A nanobody against a bacterial DUF2283 domain-containing protein

The surface covered by the nanobody was formed mostly by strands of the target, a bacterial DUF2283 domain-containing protein, with loops around the edges. It mixed aromatic and other hydrophobic side chains with acidic and basic ones. All structures and outcomes described here came from computer prediction, and none was confirmed by experiment.

Target sequence: MGKMKVWYDREGDFLEVTFQEGKGYMRDLGDDIFERVDEQGKVIGFSILNLSKRDQKAVEVPLDMAK

Starting nanobody sequence: QVQLVESGGGSVQAGGSLRLSCAASGNTGYINSMGWFRQAPGKEREGVAALYLLAGRPYYADSVKGRFTVSLDNAKNTVYLQMNSLKPEDTALYYCAATDNSPGNGYLDPELYDYWGQGTQVTVSA

Backbone model:
């Protein structure tokens, strides 16, 4: 059974999504979108900054889930 | 490895101000958040203020809101804690801490921090 943690910080106006707990680093994908990548190259989460300031109703996050 | 060095502690009378500094060195590119924690004698270590570096979003314990301000100088990899309107209850050993994990909404939870400084003493006299 897998779980995904989703958290929106209203004061900071950012969204955080975690697929897997663990150490990693945030990699800048541009457009205020960041992916969290573990030491093995696996994407374990992502963040979107300034979420409420975006004009589009849908946001595409360019994650490399193949790994 | 990340090394954290605190400075700026000292003695001050109630109502006074102090500014603590925490310089980070080593492999700092992965740091997600940095924060300040304190421990008074006979008490558990508690979170005071923290900064989510990516968003620039500060978090504060209720007991220090409006009096303390956490900030970052990116050029120096240094986090500051400006402490105003100090009270005797603020007397404690203050630690700088950092983590390279996303703690969710637990930014003031000391169990979620991986790297710790040696501490700097703040003493507030009545």

Residues were numbered sequentially along each chain, without an antibody numbering scheme. In the starting model, binder Y30 in CDR1 rested on target Y25. From CDR2, Y52, L54 and A55 covered target F14, M26 and F34, while R57 and Y59 engaged the acidic loop region around target D9 and E11. CDR3 reached target W7, E16, K23 and R36. Each candidate carried one or two substitutions in the binder and was compared with the template, meaning the best design up to that point.

The candidate with Y30N in CDR1 and G104A in CDR3 ranked about the same as the starting design. The small asparagine gave up the tyrosine's contact with target Y25, and the alanine only grazed target K5, W7, E16 and T18. Binder D114 gained a salt bridge to target K23, while binder N105 left target W7. These changes may have offset one another, and neither substitution was kept.

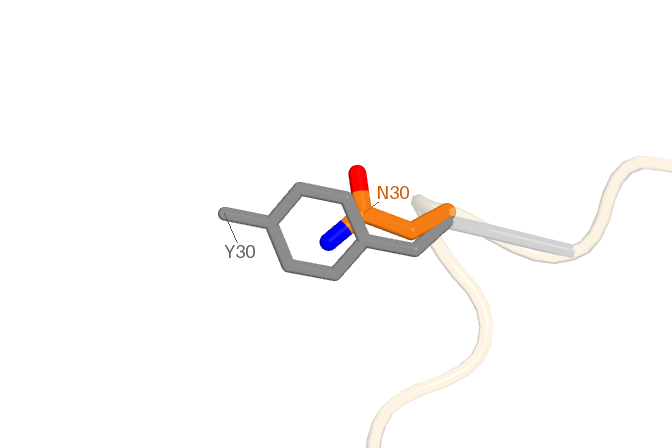
Y30N with the old binder laid onto the new pose, the old side chain gray and the new one orange; target residues, blue in these close-ups, are too distant to be drawn here. Throughout, dashed lines are the polar contacts of just the one model drawn; the discussion ignores those that don't recur across predictions.

Y30W with G104E also left the ranking essentially unchanged. The larger ring at position 30 spread from target Y25 onto K23, G24 and E39. The glutamate at 104 lay against target W7 and formed a salt bridge with target K5, but it also came near the like charge of target E21. Repulsion could have cancelled some of the gain. The added contacts brought no net benefit, and the template stayed.

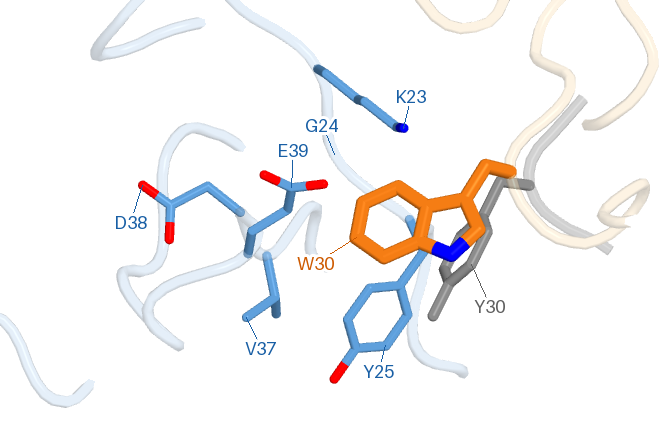
Y30W with target K23, G24, Y25 and E39.

Y115G, in CDR3, was neither favored nor disfavored by the calculation. The tyrosine had only brushed target K23, and the glycine made no consistent contact. Binder Y30 and N101 picked up contacts with target G24 and G22, respectively. The ring at 115 appeared to contribute little, but removing it offered no advantage, so it remained.

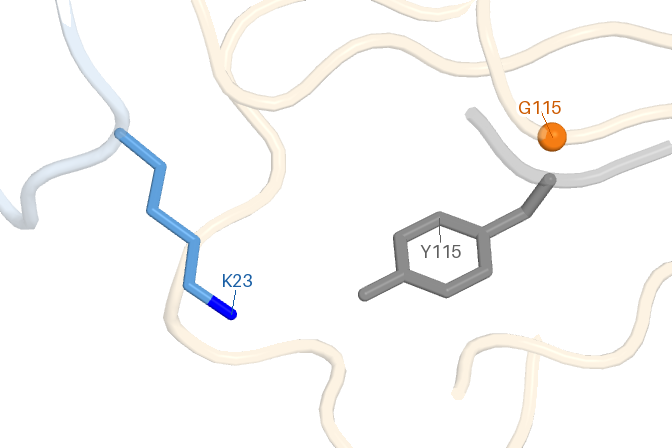
Y115G with target K23.

R57Y, in CDR2, gave a predicted binder comparable to the template. The arginine had formed salt bridges with target D9 and E11 and leaned on F14, whereas the tyrosine lay against target E11 and G12. Elsewhere, binder D100 traded a backbone hydrogen bond to target R36 for a salt bridge to K23. New contacts may have made up for the lost charge pairs in this setting. Arginine was retained.

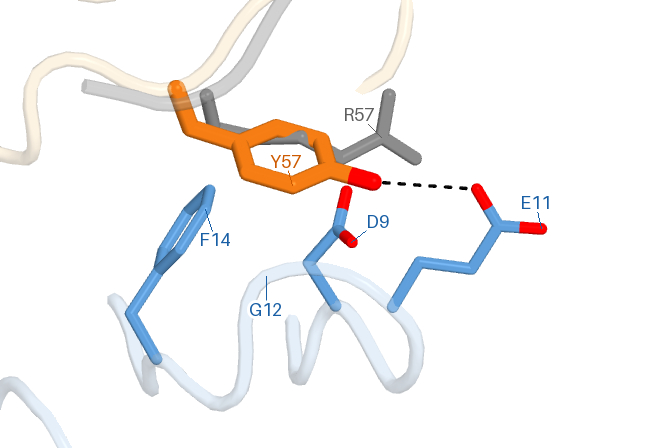
R57Y with target D9, E11, G12 and F14.

Pairing N32K in CDR1 with N101T in CDR3 made no appreciable difference to the ranking. The lysine reached target E16 for a salt bridge, but it also pressed against the positively charged target R36, which plausibly spoiled the benefit. The threonine lost the asparagine's faint contacts with target G22, K23 and R36. The pair was set aside.

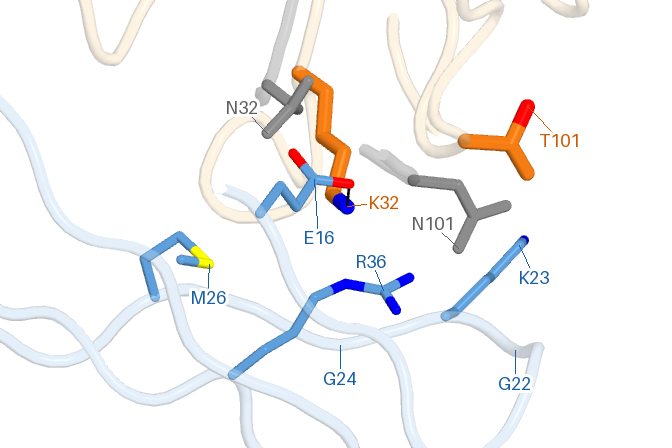
N32K and N101T with target E16, G22, K23 and R36.

G29R, in CDR1, was favored by the calculation. The glycine had made no lasting contact, while the arginine lay on target Y25, a partner suited to its long chain and flat charged group. Binder Y30 also reached target G24, and binder N101 hydrogen-bonded to the backbone of target G22. Those two contacts had appeared with Y115G without improving the ranking, so the contact with Y25 was the likelier source of the gain at this stage. This candidate became the template.

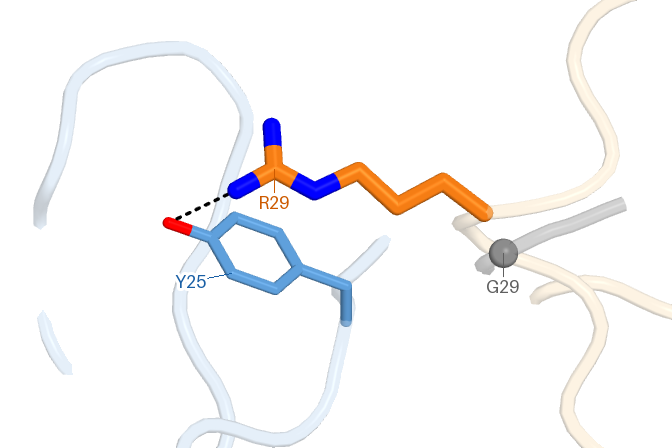
G29R with target Y25.

The CDR3 substitutions S102P and G104F together produced a better predicted binder. In the template, serine 102 and glycine 104 had made only glancing contacts. The proline now sat against target E16 and R36, and the phenylalanine covered target K5, W7, E16 and T18. An aromatic ring suits such a patch because it can meet both the tryptophan and the carbon portions of the polar side chains. Proline may also have stiffened the loop. This comparison could not divide the credit, and both substitutions were carried forward.

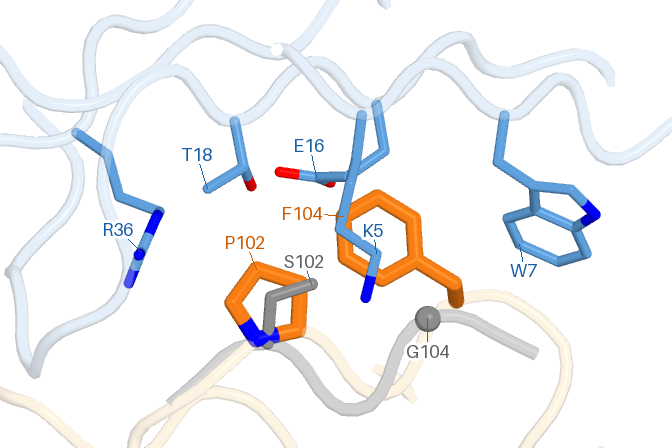
S102P and G104F with target K5, W7, E16, T18 and R36.

With P102G and Y107N, both in CDR3, the ranking held level. The glycine exchanged the proline's contacts with target E16 and R36 for a hydrogen bond between its own backbone and that of target G22. The asparagine lost the tyrosine's contact with target W7. Neither the proline nor the tyrosine seemed indispensable, although compensation between the changes could not be excluded. The template kept both.

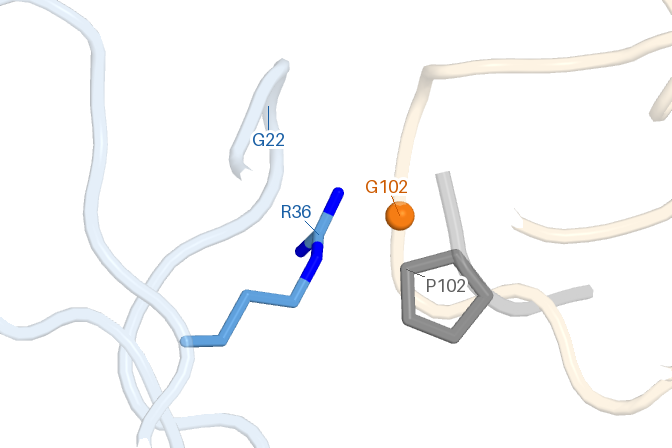
P102G with target G22 and R36, the old binder laid onto the new pose.

A55Y, in CDR2, ranked better than the template. The alanine had touched only target L49, whereas the tyrosine extended across target F14, F34 and L49 and hydrogen-bonded to S47. Binder Y52 gave up its own bond to S47 and settled against target E16. The tyrosine probably helped by filling a hydrophobic site while offering a hydroxyl to its polar edge. It was adopted into the template.

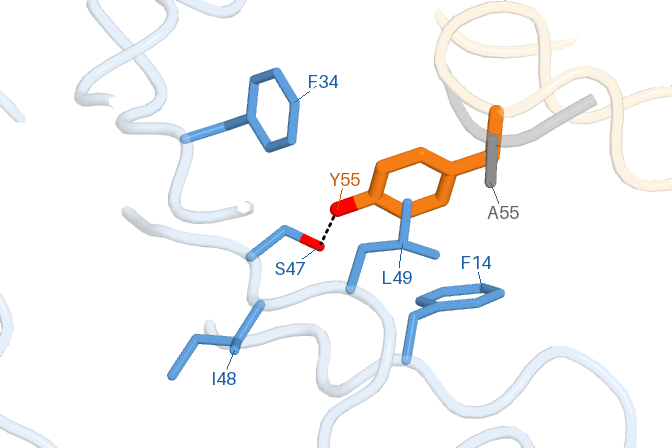
A55Y with target F14, F34, S47 and L49.

R29Q in CDR1 combined with Y55S in CDR2 was disfavored by the calculation. The glutamine kept only a light touch on target Y25. The serine still met target L49 but lost F14, F34 and the hydrogen bond to S47, which passed back to binder Y52. Losing the ring was consistent with the decline, though the two substitutions were not separated. Both were dropped.

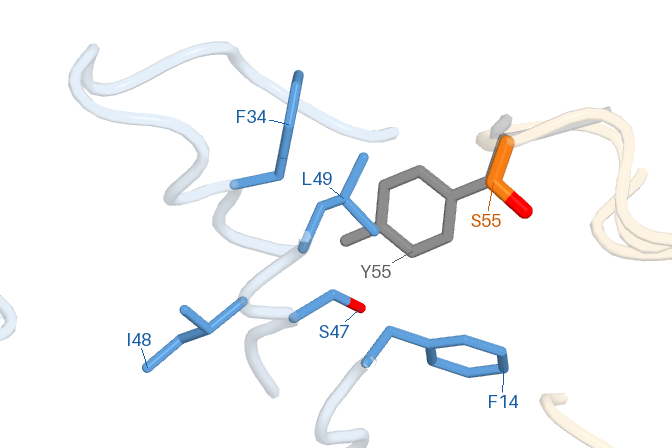
Y55S with target F14, F34, S47 and L49.

F104L, alone in CDR3, gave a poorer predicted binder. The leucine still contacted target K5, W7 and E16 but no longer reached T18, and binder Y52 lost its close fit against target E16. Hydrophobic character alone was apparently insufficient, and the broad, flat ring seemed to match this patch better. Phenylalanine stayed in the template.

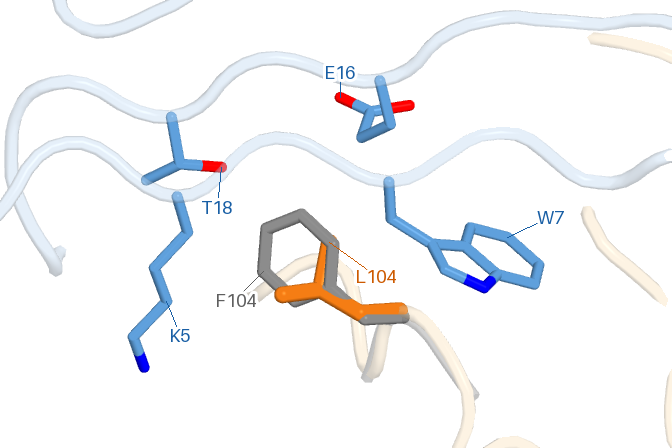
F104L with target K5, W7, E16 and T18.

The candidate carrying R57Y in CDR2 and F104S in CDR3 ranked far worse. Tyrosine 57 replaced the salt bridges to target D9 and E11 with contacts on E11 and G12, including a hydrogen bond to the E11 backbone. Serine 104 offered a hydrogen bond to target K5 in place of the ring's broad coverage. Binder Y55 also shifted away from target F34 and S47. The earlier tolerance of R57Y cast suspicion on F104S, but the template had changed since then, so either could have contributed. Neither was kept.

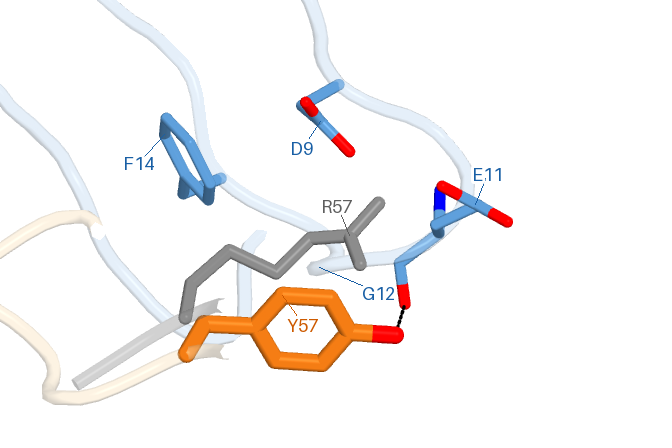
R57Y with target D9, E11, G12 and F14.

Y55R in CDR2 with F104M in CDR3 was strongly disfavored. The arginine still lay on target F14 and L49 and bonded to the backbone of G12, but it lost F34 and S47. The methionine retained only target K5 from the phenylalanine's patch, and binder Y59 came away from target W7 and D9. Two long, flexible side chains seemed poor replacements for two rings, although their separate costs were unknown. The template was unchanged.

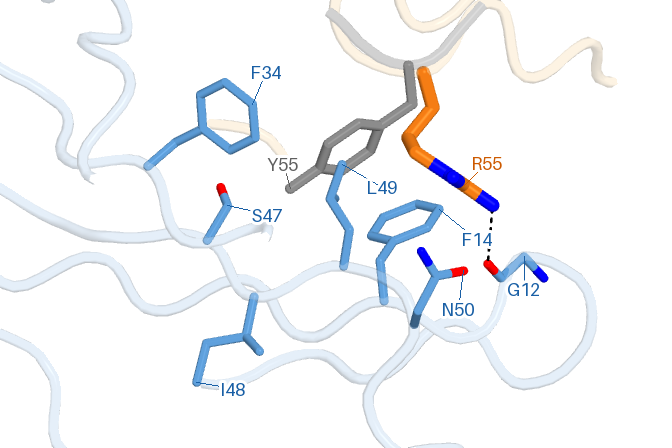
Y55R with target G12, F14, F34, S47 and L49.

Y52I, in CDR2, made a much poorer predicted binder. The isoleucine preserved the contact with target F14 but lost both the close fit against target E16 and the hydrogen bond to it. With no other contact changes, this suggested that the position needed the tyrosine's reach and hydroxyl as well as its hydrophobic surface. Y52 was retained.

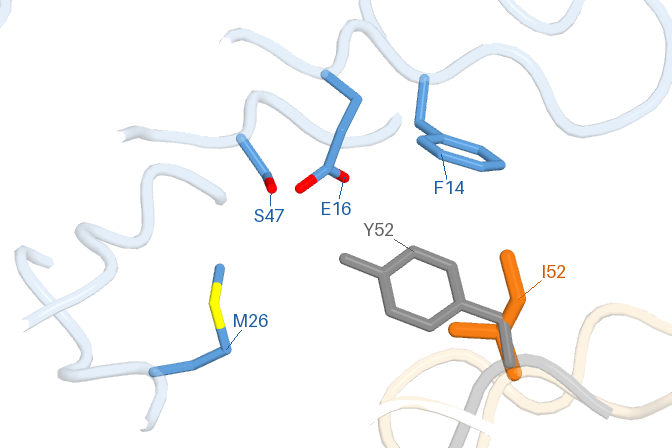
Y52I with target F14, E16, M26 and S47.

The calculation favored N101S together with N105D in CDR3. The serine lost the asparagine's hydrogen bond to the backbone of target G22 and only skimmed G22 and K23. The aspartate rested on target W7, as the asparagine had. Binder N32 gained a hydrogen bond to target R36, but the contacts did not clearly explain the improvement or assign it to either substitution. Both entered the template.

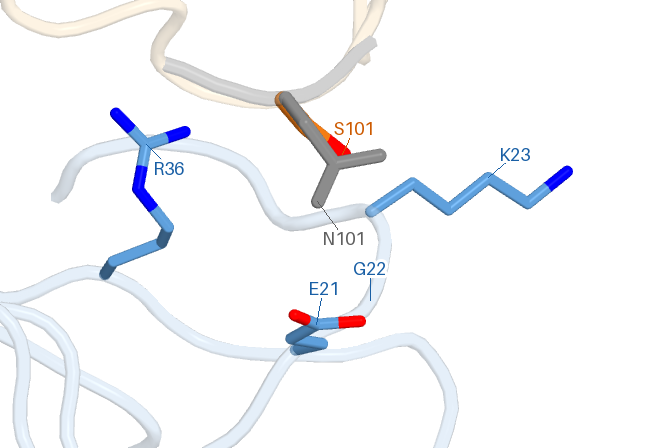
N101S with target E21, G22, K23 and R36.

F104G, which restored the original CDR3 residue, ranked far worse. The glycine made only faint contact with target K5, W7 and E16 and none with T18, and the hydrogen bond from binder N32 to target R36 disappeared. Because binder P102 was still present, this candidate isolated a large predicted contribution from the phenylalanine. The ring was kept.

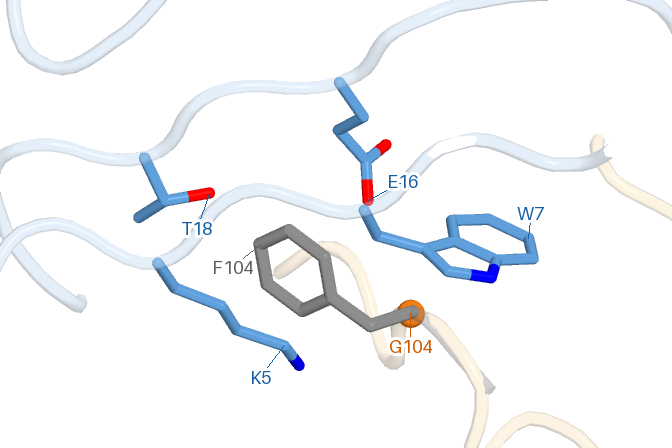
F104G with target K5, W7, E16 and T18.

R29G, a return to the original CDR1 residue, ranked on a par with the template. The arginine had both rested on target Y25 and hydrogen-bonded to it, while the glycine hardly reached it. The earlier advantage of arginine therefore seemed to depend on the surrounding design, perhaps mattering less once CDR2 and CDR3 covered more of the target. With nothing gained by reverting, R29 stayed.

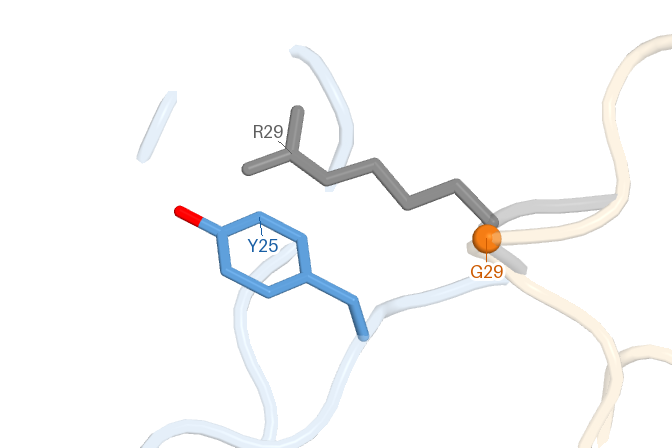
R29G with target Y25.

R57K, in CDR2, was heavily disfavored despite preserving the positive charge. The arginine had bridged both target D9 and E11, whereas the lysine paired only with E11 and lay against G12. Binder Y55 lost target F34, binder Y52 lost its close fit against target E16, and binder N32 lost its bond to target R36. Since tyrosine had once been tolerated here without either salt bridge, the cost may have reflected this wider rearrangement in the later template as much as the missing bridge. The substitution was not kept.

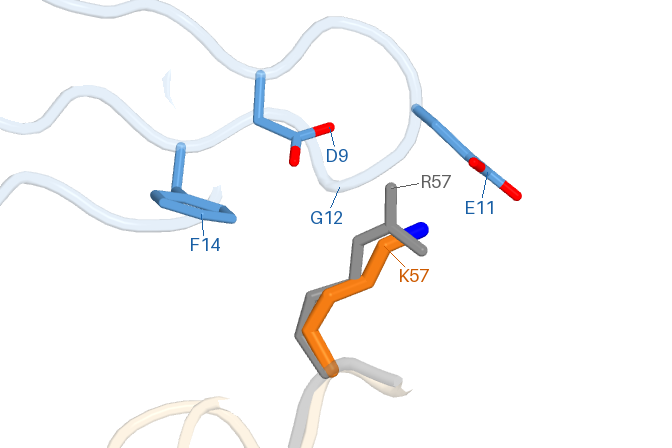
R57K with target D9, E11, G12 and F14.

The best design overall was the template established by N101S and N105D, which also carried G29R, A55Y, S102P and G104F. It ranked far better than the starting nanobody, and its interface was predicted with moderate confidence.

Final nanobody sequence: QVQLVESGGGSVQAGGSLRLSCAASGNTRYINSMGWFRQAPGKEREGVAALYLLYGRPYYADSVKGRFTVSLDNAKNTVYLQMNSLKPEDTALYYCAATDSPPFDGYLDPELYDYWGQGTQVTVSA

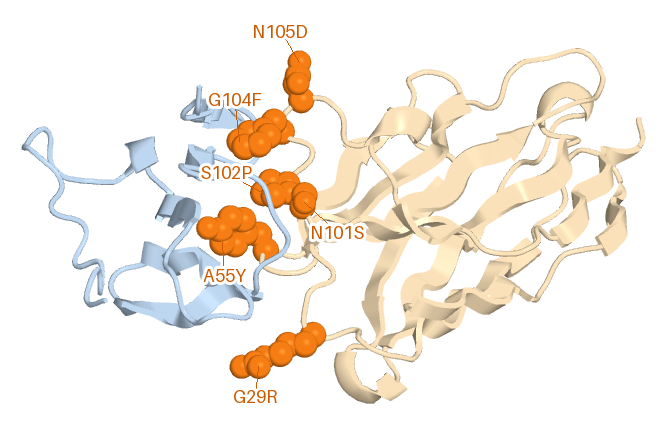
The whole final complex, with the target pale blue, the binder pale orange and the side chains that differ from the start shown as orange spheres.

Against this target, the predictions favored three aromatic binder residues on the strand surface. Position 104 did best with phenylalanine spanning target K5, W7, E16 and T18. Position 55 favored tyrosine covering target F14, F34 and L49 and bonding to S47, and position 52 favored tyrosine linking target F14 with E16. In the later templates, arginine at binder position 57 was preferred beside target D9 and E11. Binder R29 and Y30 near target Y25, along with P102, Y107 and Y115, appeared more negotiable, and S101 and D105 were supported only as a pair.

The predictions argued against replacing the three central rings with small, aliphatic or flexible side chains, and against treating lysine as equivalent to arginine at position 57. Candidates that added a salt bridge next to a like charge on the target gained nothing. The most consistent computed advantage came from rings that covered several target residues at once, with a hydroxyl where a polar partner lay within reach.